# Shaping a nanobody to the DarA C-terminal fold of a Eubacteriales protein

An arginine in a loop, offering a positive charge, a long aliphatic stem and a backbone for hydrogen bonding, was the most distinctive residue of this site. Beside it lay strands rich in small side chains. The target was a Defence against restriction A (DarA) C-terminal domain-containing protein from Eubacteriales, and the binder was a 112-residue nanobody. All structures and binding outcomes here were computed, and none was measured.

Target sequence: MVKYYSTQRPVSPGTFSREGAGRIVNFDNKQFCEEIGRDAWGYIEHEEPLSAAQMEAYELTMGGMKKFWCVTTSVNDRGRVAANITNVIEAVCQPENSSTSTSRRDIYNDWFPSQEEAEKFVEEARQA

Starting nanobody: EVQLVESGGGLVQAGGSLRLSCVASGITIDDDIMAWYRQPPGNERDWVATIFGDQILYADSVKGRFTVSRDNAKNTLYLQMNSLEPEDTATYYCWDLDEEIWGQGTLVTVSS

The two are predicted to dock like this:
């Protein structure tokens, strides 16, 4: 179940698609929700992730989303190491690290839960 | 000498468009992993977009408005910026992963 917070108005059972919908919770008053870092009127639980278009149409904010930073590292056929941040996403959980190899280089993608940690990894790679 | 040179920045009104160019010299950028970053005034450099292989990745804040392309014949990486907002005001940098070099940057100012 994924929580979706309504930041503009209370959630109406009659105005939202019921497919995959679970519990609906409306607050007595707009209140601060730490999970999204802002005020909301309530939330709905949904079994499957809503699309970006659905969230925009219903003015919902996904709960439990965190930012993750990807560092891409390239090691060429001469052993030179290069690295930088090449992707930043919001997700519920940290993406899996990956690697691939070509005839000329090895490429690694490593994910971090903060920009500071990602930048430290880049600095360490450049010093190698 | 290996260089990346950004150009195409300037002053534009909100809702406007600009096309940034990153011309490489001293290297061929054909299959390089390359990226655009931006540094808003008084803030840290942020990732904007990455091209590697046939994949192009965009930051959520620019997705749908910005487009990256590469012209290998001209050895140039482009950033097409549409529907510009004041929050897009920044110095934009081109970066090549494989050569680990930056361009000098080109300033984009978006006025309301």
């Amino acid at each position: 179940m994924v929580k979706y917070y309504s930041t503009q108005r209370p959630v109406s059972p009659g105005t939202f698609s019921r497919e995959g919908a679970g519990r609906i919770v409306n607050f007595d008053n707009k209140q601060f929700c730490e999970e999204i870092g802002r005020d909301a009127w309530g939330y709905i639980e949904h079994e499957e992730p809503l699309s970006a278009a659905q969230m925009e149409a219903y003015e919902l904010t996904m709960g439990g989303m965190k930012k993750f930073w990807c560092v891409t590292t390239s090691v060429n056929d001469r052993g030179r190491v290069a690295a930088n941040i090449t992707n930043v996403i919001e997700a519920v959980c940290q993406p899996e690290n990956s690697s691939t190899s070509t005839s000329r280089r090895d490429i690694y993608n490593d994910w971090f839960p903060s920009q500071e940690e990602a930048e430290k990894f880049v600095e360490e790679a450049r010093q190698a | 000498e290996v260089q990346l040179v950004e150009s195409g920045g300037g002053l534009v009104q909100a809702g406007g468009s600009l096309r940034l160019s990153c011309v490489a010299s001293g290297i061929t950028i054909d299959d390089d992993i390359m990226a655009w970053y931006r540094q808003p005034p008084g803030n840290e450099r942020d990732w904007v977009a990455t091209i590697f292989g046939d994949q192009i990745l965009y930051a959520d804040s620019v997705k749908g408005r910005f487009t990256v392309s590469r012209d290998n014949a001209k050895n140039t990486l482009y950033l097409q910026m549409n529907s510009l907002e004041p929050e897009d005001t920044a110095t934009y940098y081109c970066w090549d992963l494989d050569e680990e070099i930056w361009g000098q940057g080109t300033l984009v100012t978006v006025s309301s």

Numbering runs sequentially along each chain, with no antibody scheme. Initially, the binder's CDR3 met that arginine, target R105, and the neighboring strands. Binder framework residues Y37 and W47, with T50 of CDR2, hydrogen-bonded to the target backbone at I85 and T86. Every mutation below was in the binder and was judged against the running best, at first the starting design.

## Trial 1: I33→Y and W95→T

Combining I33→Y in CDR1 with W95→T in CDR3 was predicted to impair binding severely. I33 had rested against target I107, and W95 had covered target A83 and N84. The variant could not be placed reliably. Either a bulky tyrosine or the loss of the broad indole ring might have been responsible.

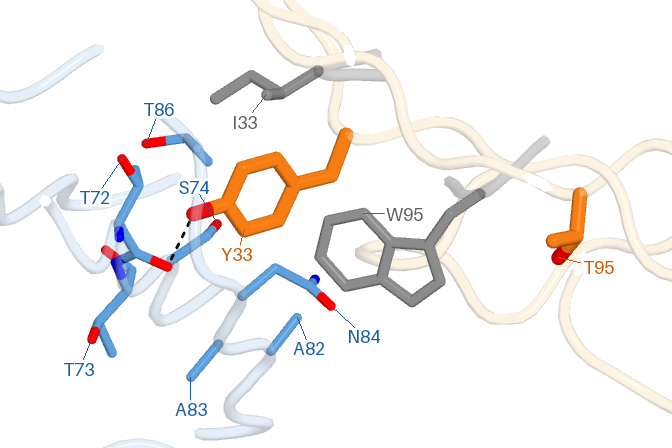
I33→Y and W95→T near target T72, A83 and N84, with old side chains gray, new ones orange and target residues blue. The close-ups each come from a single predicted structure, whose polar contacts are dashed; the text follows the consensus of the predictions, so the two can differ.

## Trial 2: L97→T and D98→Y

The CDR3 pair L97→T and D98→Y came out far behind in the prediction. L97 had nestled among target T72, S74, A82 and A83, while D98 had hydrogen-bonded to target S74 and formed a salt bridge with R105. Hydrophobic surface and a charge were removed together, and no dependable pose emerged.

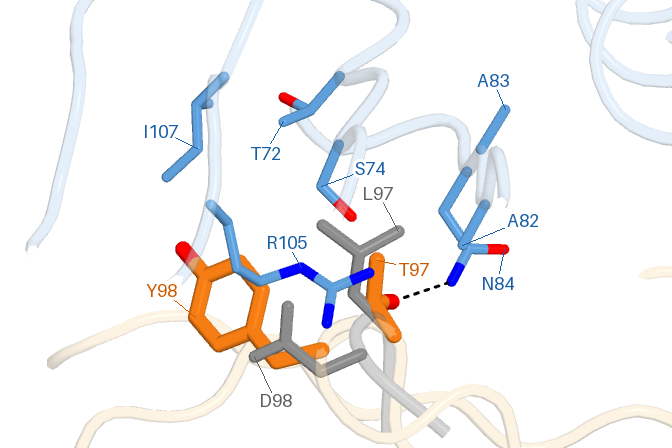
L97→T and D98→Y beside target S74, A82 and R105.

## Trial 3: I33→L

Alone, I33→L in CDR1 was predicted to be very harmful. Isoleucine had contacted target I107, but with leucine the complex was uncertain. These residues are isomers, so shape probably mattered in this background.

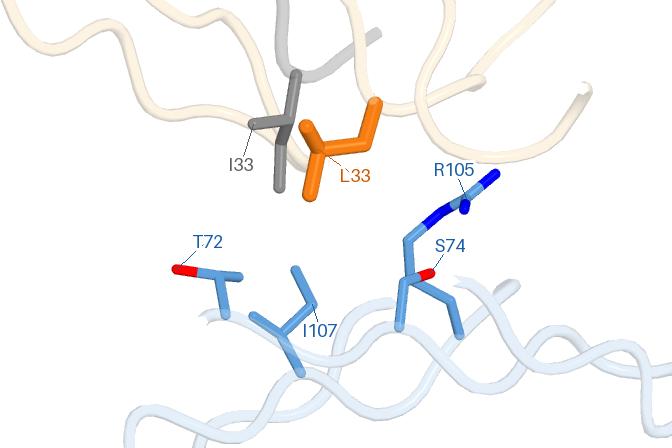
I33→L with target T72 and I107.

## Trial 4: D98→Y

D98→Y by itself also fell far behind in the prediction, with no trustworthy pose. This CDR3 mutation removed the carboxylate that had engaged target S74 and R105. With the rest of the binder unchanged, tyrosine apparently could not compensate.

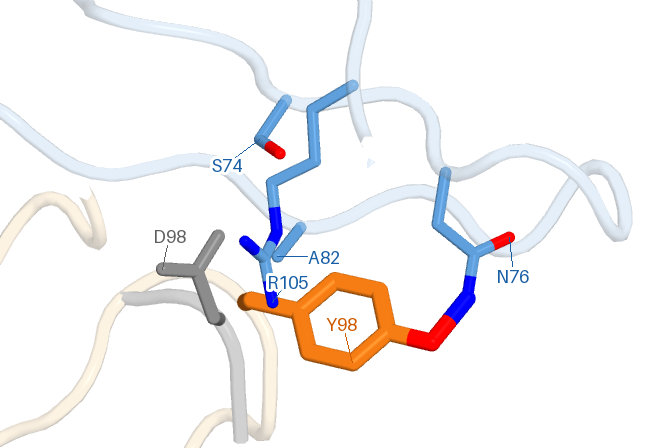
D98→Y beside target S74 and R105.

## Trial 5: E99→D

Shortening a CDR3 acid with E99→D was predicted to be harmless but no help. E99 had only grazed target R80, and D99 made no lasting contact, so little seemed at stake. The starting design remained the running best.

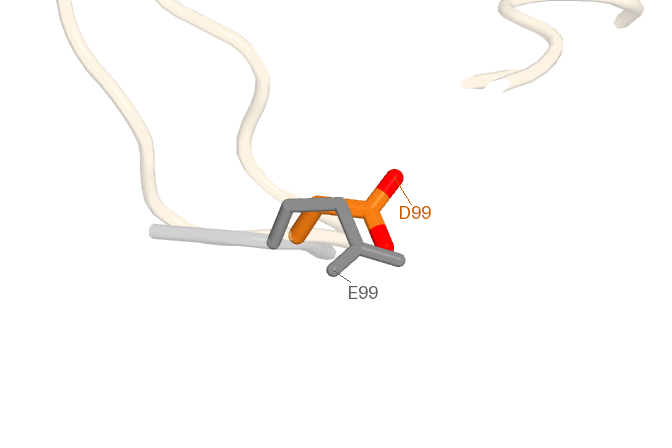
E99→D, with no target residue close enough to draw.

## Trial 6: E100→Q

The prediction put E100→Q, also in CDR3, far behind. E100 had formed salt bridges with target R80 and R126 and leaned on A82. The variant had no reliable placement. Glutamine keeps glutamate's size but is neutral, which suggested that the charge mattered.

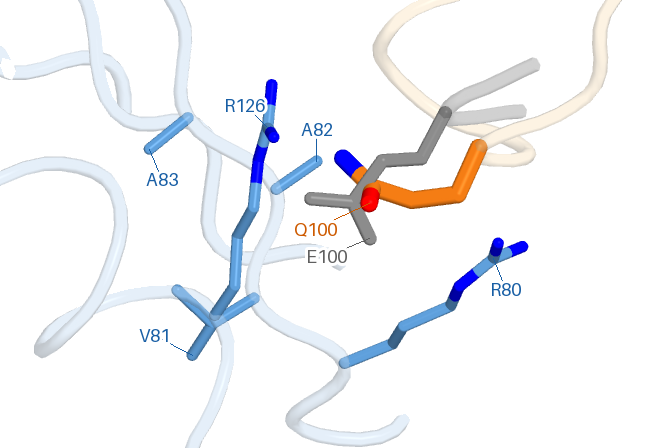
E100→Q near target R80, A82 and R126.

## Trial 7: I33→L and D98→Y

Together, I33→L and D98→Y came out ahead in the prediction and gave a new running best. Binder residue 33 moved its contact from target I107 to T72. Y98 gave up aspartate's salt bridge and its bond to target S74, but lay against R105 and I107 and made a backbone hydrogen bond with R105. Elsewhere, binder W102 reached target N84, and L97 lost touch with A83.

Each mutation had been predicted to be very harmful alone. Leucine may have vacated room beside I107 that tyrosine then filled, its ring also suiting the arginine's stem.

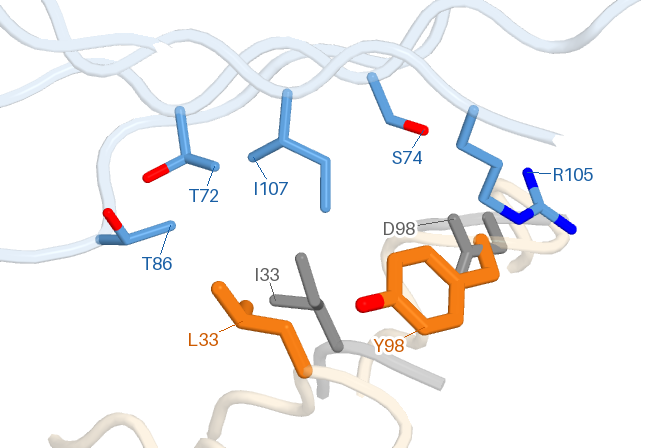
I33→L and D98→Y among target T72, R105 and I107.

## Trial 8: E99→Q and E100→W

A large predicted loss of binding followed E99→Q with E100→W in CDR3. In the running best, E99 made a backbone hydrogen bond with target R80, and E100 contacted A82 and paired with R126. The variant's pose was unresolved. Losing the acid at 100 was a plausible cause, although added bulk and the change at 99 could not be excluded.

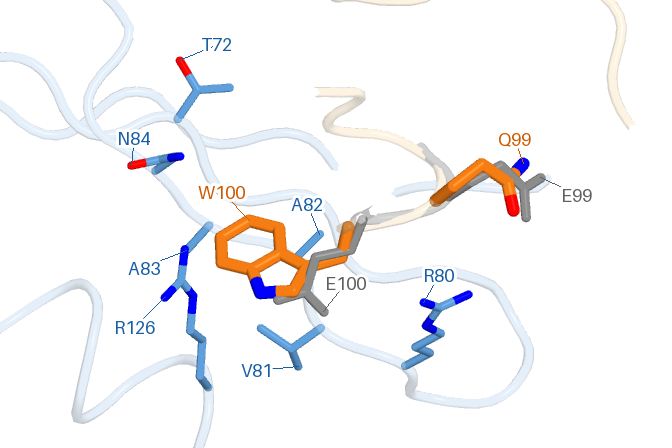
E99→Q and E100→W, laid onto the earlier design's pose near target R80, A82 and R126.

## Trial 9: Y98→F and E100→V

Y98→F with E100→V was predicted to impair binding greatly, and no credible complex was obtained. Phenylalanine kept the CDR3 ring that had met target R105 and I107, whereas valine could not form a salt bridge with R126. Charge loss again looked likely, but the tyrosine hydroxyl was not tested separately.

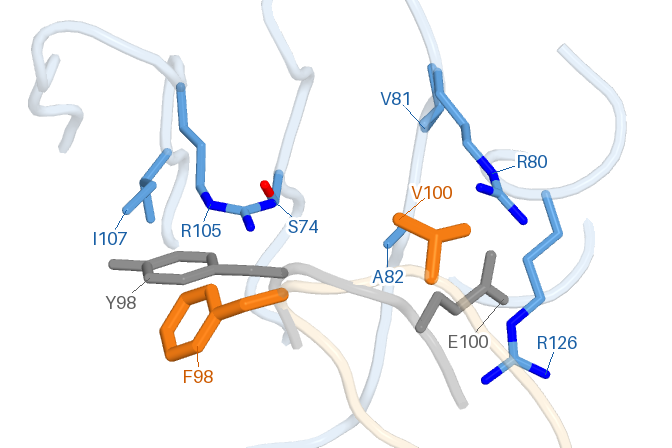
Y98→F and E100→V with target R105, I107 and R126.

## Trial 10: L97→I

In CDR3, L97→I came out far behind in the prediction. Leucine had fitted against target S74 and A82, while the isoleucine variant could not be positioned with confidence. Branching next to the backbone, shared with the threonine of trial 2, may have fitted these strands poorly.

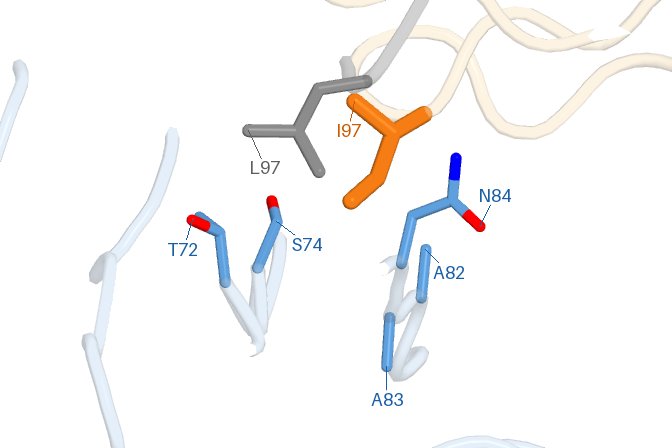
L97→I facing target S74 and A82.

## Trial 11: T50→V

The CDR2 mutation T50→V was predicted to be very harmful. T50 had touched target T86 and hydrogen-bonded to its backbone, and the variant lacked a convincing pose. Valine resembles threonine in shape but has no hydroxyl, so the hydrogen bond was probably the important loss.

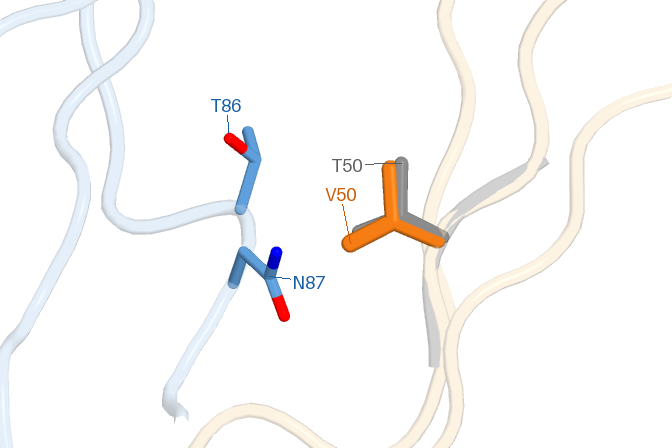
T50→V, laid onto the earlier design's pose beside target T86 and N87.

## Trial 12: I56→L

I56→L in CDR2 was predicted to improve binding and joined the running best. Neither side chain made sustained contact with the target, so any effect was presumably indirect. Binder D32 gained a salt bridge with target R104, and binder F52 and L97 reached target I107, while binder Y37 lost a hydrogen bond to target N84. The contacts did not reveal how the mutation caused these shifts.

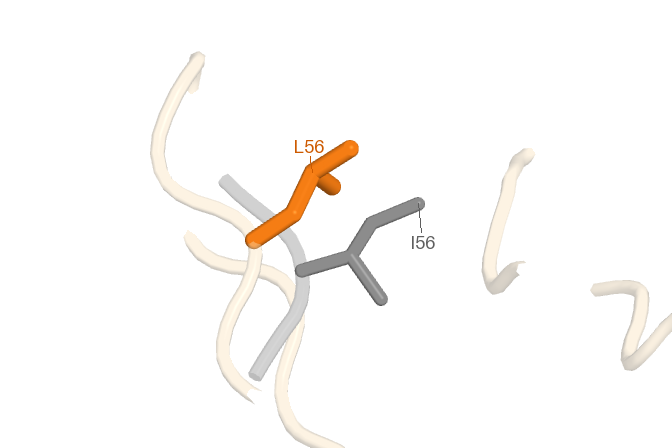
I56→L, with no target residue near enough to show.

## Trial 13: F52→L and Y98→T

Pairing F52→L in CDR2 with Y98→T in CDR3 came out behind in the prediction. F52 had covered target T102 and I107, but L52 made no stable contact. Y98 had hydrogen-bonded to T102 and spanned R104, R105 and I107, whereas T98 touched and hydrogen-bonded to R105 alone. The D32 salt bridge and the L97 contact with I107 also disappeared. Smaller side chains seemed to leave this patch uncovered, though neither mutation was isolated.

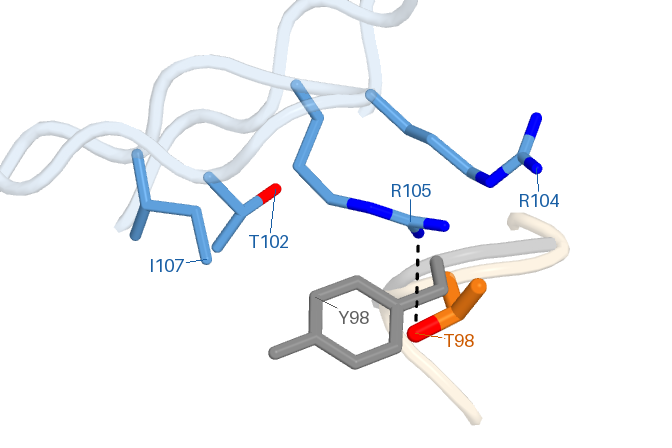
Y98→T beside target T102, R104, R105 and I107.

## Trial 14: T28→W

For T28→W in CDR1, the prediction was a steep drop in binding. T28 had merely brushed target R104, yet the variant had no dependable placement. So faint a contact did not explain the result, although tryptophan may have crowded the loop.

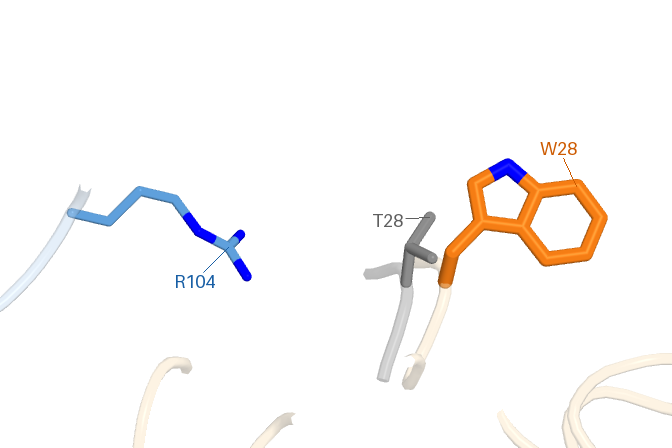
T28→W near target R104.

## Trial 15: E100→D

E100→D in CDR3 was predicted to be helpful and entered the running best. Like glutamate, aspartate contacted target A82 and formed a salt bridge with R126. Unlike glutamine, tryptophan and valine, it preserved the charge. The unchanged contacts left the gain unexplained, though a shorter side chain has less flexibility to lose on binding.

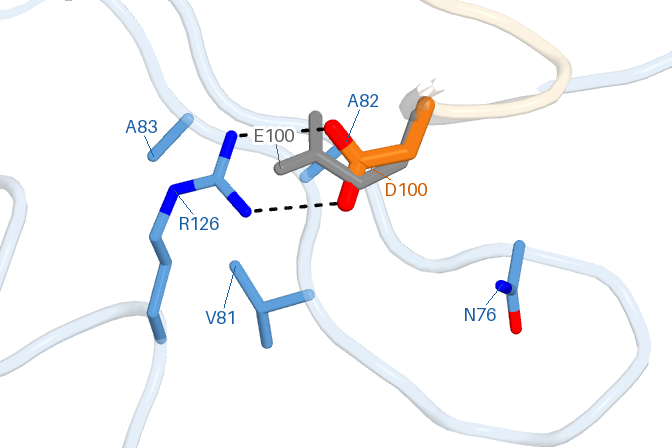
E100→D with target A82 and R126.

## Trial 16: W95→Y and L97→F

The CDR3 mutations W95→Y and L97→F were together predicted to impair binding. Y95 kept tryptophan's contact with target N84, lost A83 and hydrogen-bonded to R126. F97 kept T72 but traded S74, A82 and I107 for A83, N84 and T86. Binder D100 gained a salt bridge with target R80, while Y98 lost its bond to T102. The new polar contacts apparently did not repay the altered packing.

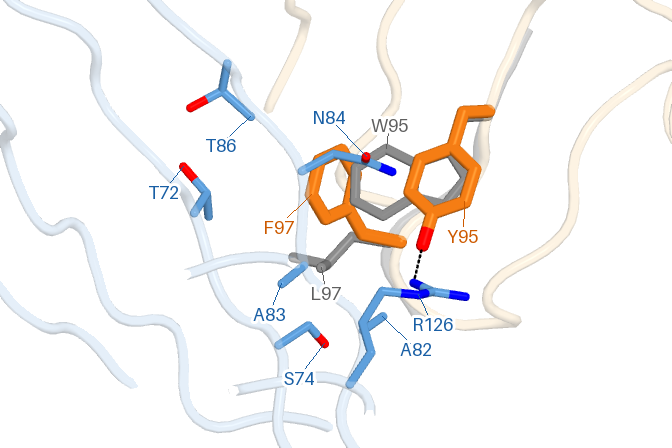
W95→Y and L97→F over target T72, A83, N84 and R126.

## Trial 17: D30→S

D30→S in CDR1 left predicted binding about the same and was not carried forward. Neither residue engaged the target consistently. Binder Y98 gained some packing against target T102, without a clear predicted benefit.

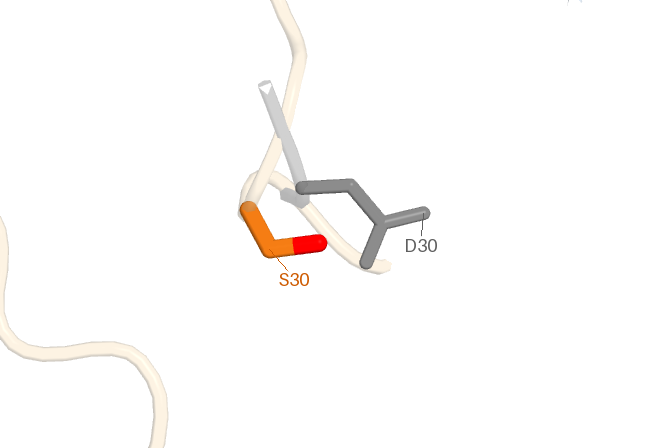
D30→S, with no target residue within drawing range.

## The resulting design

The overall best came from trial 15 and carried I33→L, I56→L, D98→Y and E100→D. It came out far ahead of the start in the prediction, with a confidently modelled interface.

Final nanobody: EVQLVESGGGLVQAGGSLRLSCVASGITIDDDLMAWYRQPPGNERDWVATIFGDQLLYADSVKGRFTVSRDNAKNTLYLQMNSLEPEDTATYYCWDLYEDIWGQGTLVTVSS

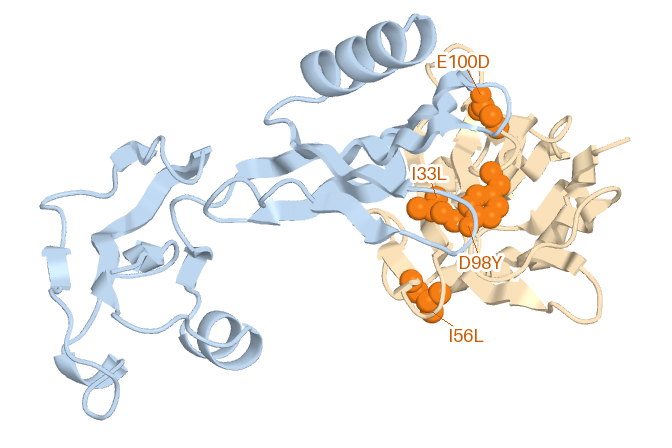
The whole final complex, with the target pale blue, the binder pale orange and side chains that differ from the start as orange spheres.

## What this target wants from a binder

The predictions favored hydrogen bonds to the target backbone at I85 and T86, supplied by binder Y37, W47 and T50. Of these, only T50 was tested, and its hydroxyl appeared important. Over the small residues of the target strands, they favored tryptophan at binder position 95 and leucine at 97.

Near target T102, R105 and I107, aromatic F52 and Y98 were preferred, with the tyrosine helpful only alongside L33. Opposite target R126, binder position 100 called for an acid, preferably aspartate. Leucine was favored at 56 despite making no steady contact.

The predictions argued against neutralizing position 100, placing a β-branched residue at 97, shrinking both aromatics at 52 and 98, or putting tryptophan at 28. They also cautioned against assuming that isomers are interchangeable, or that a mutation behaves alone as it does in a pair.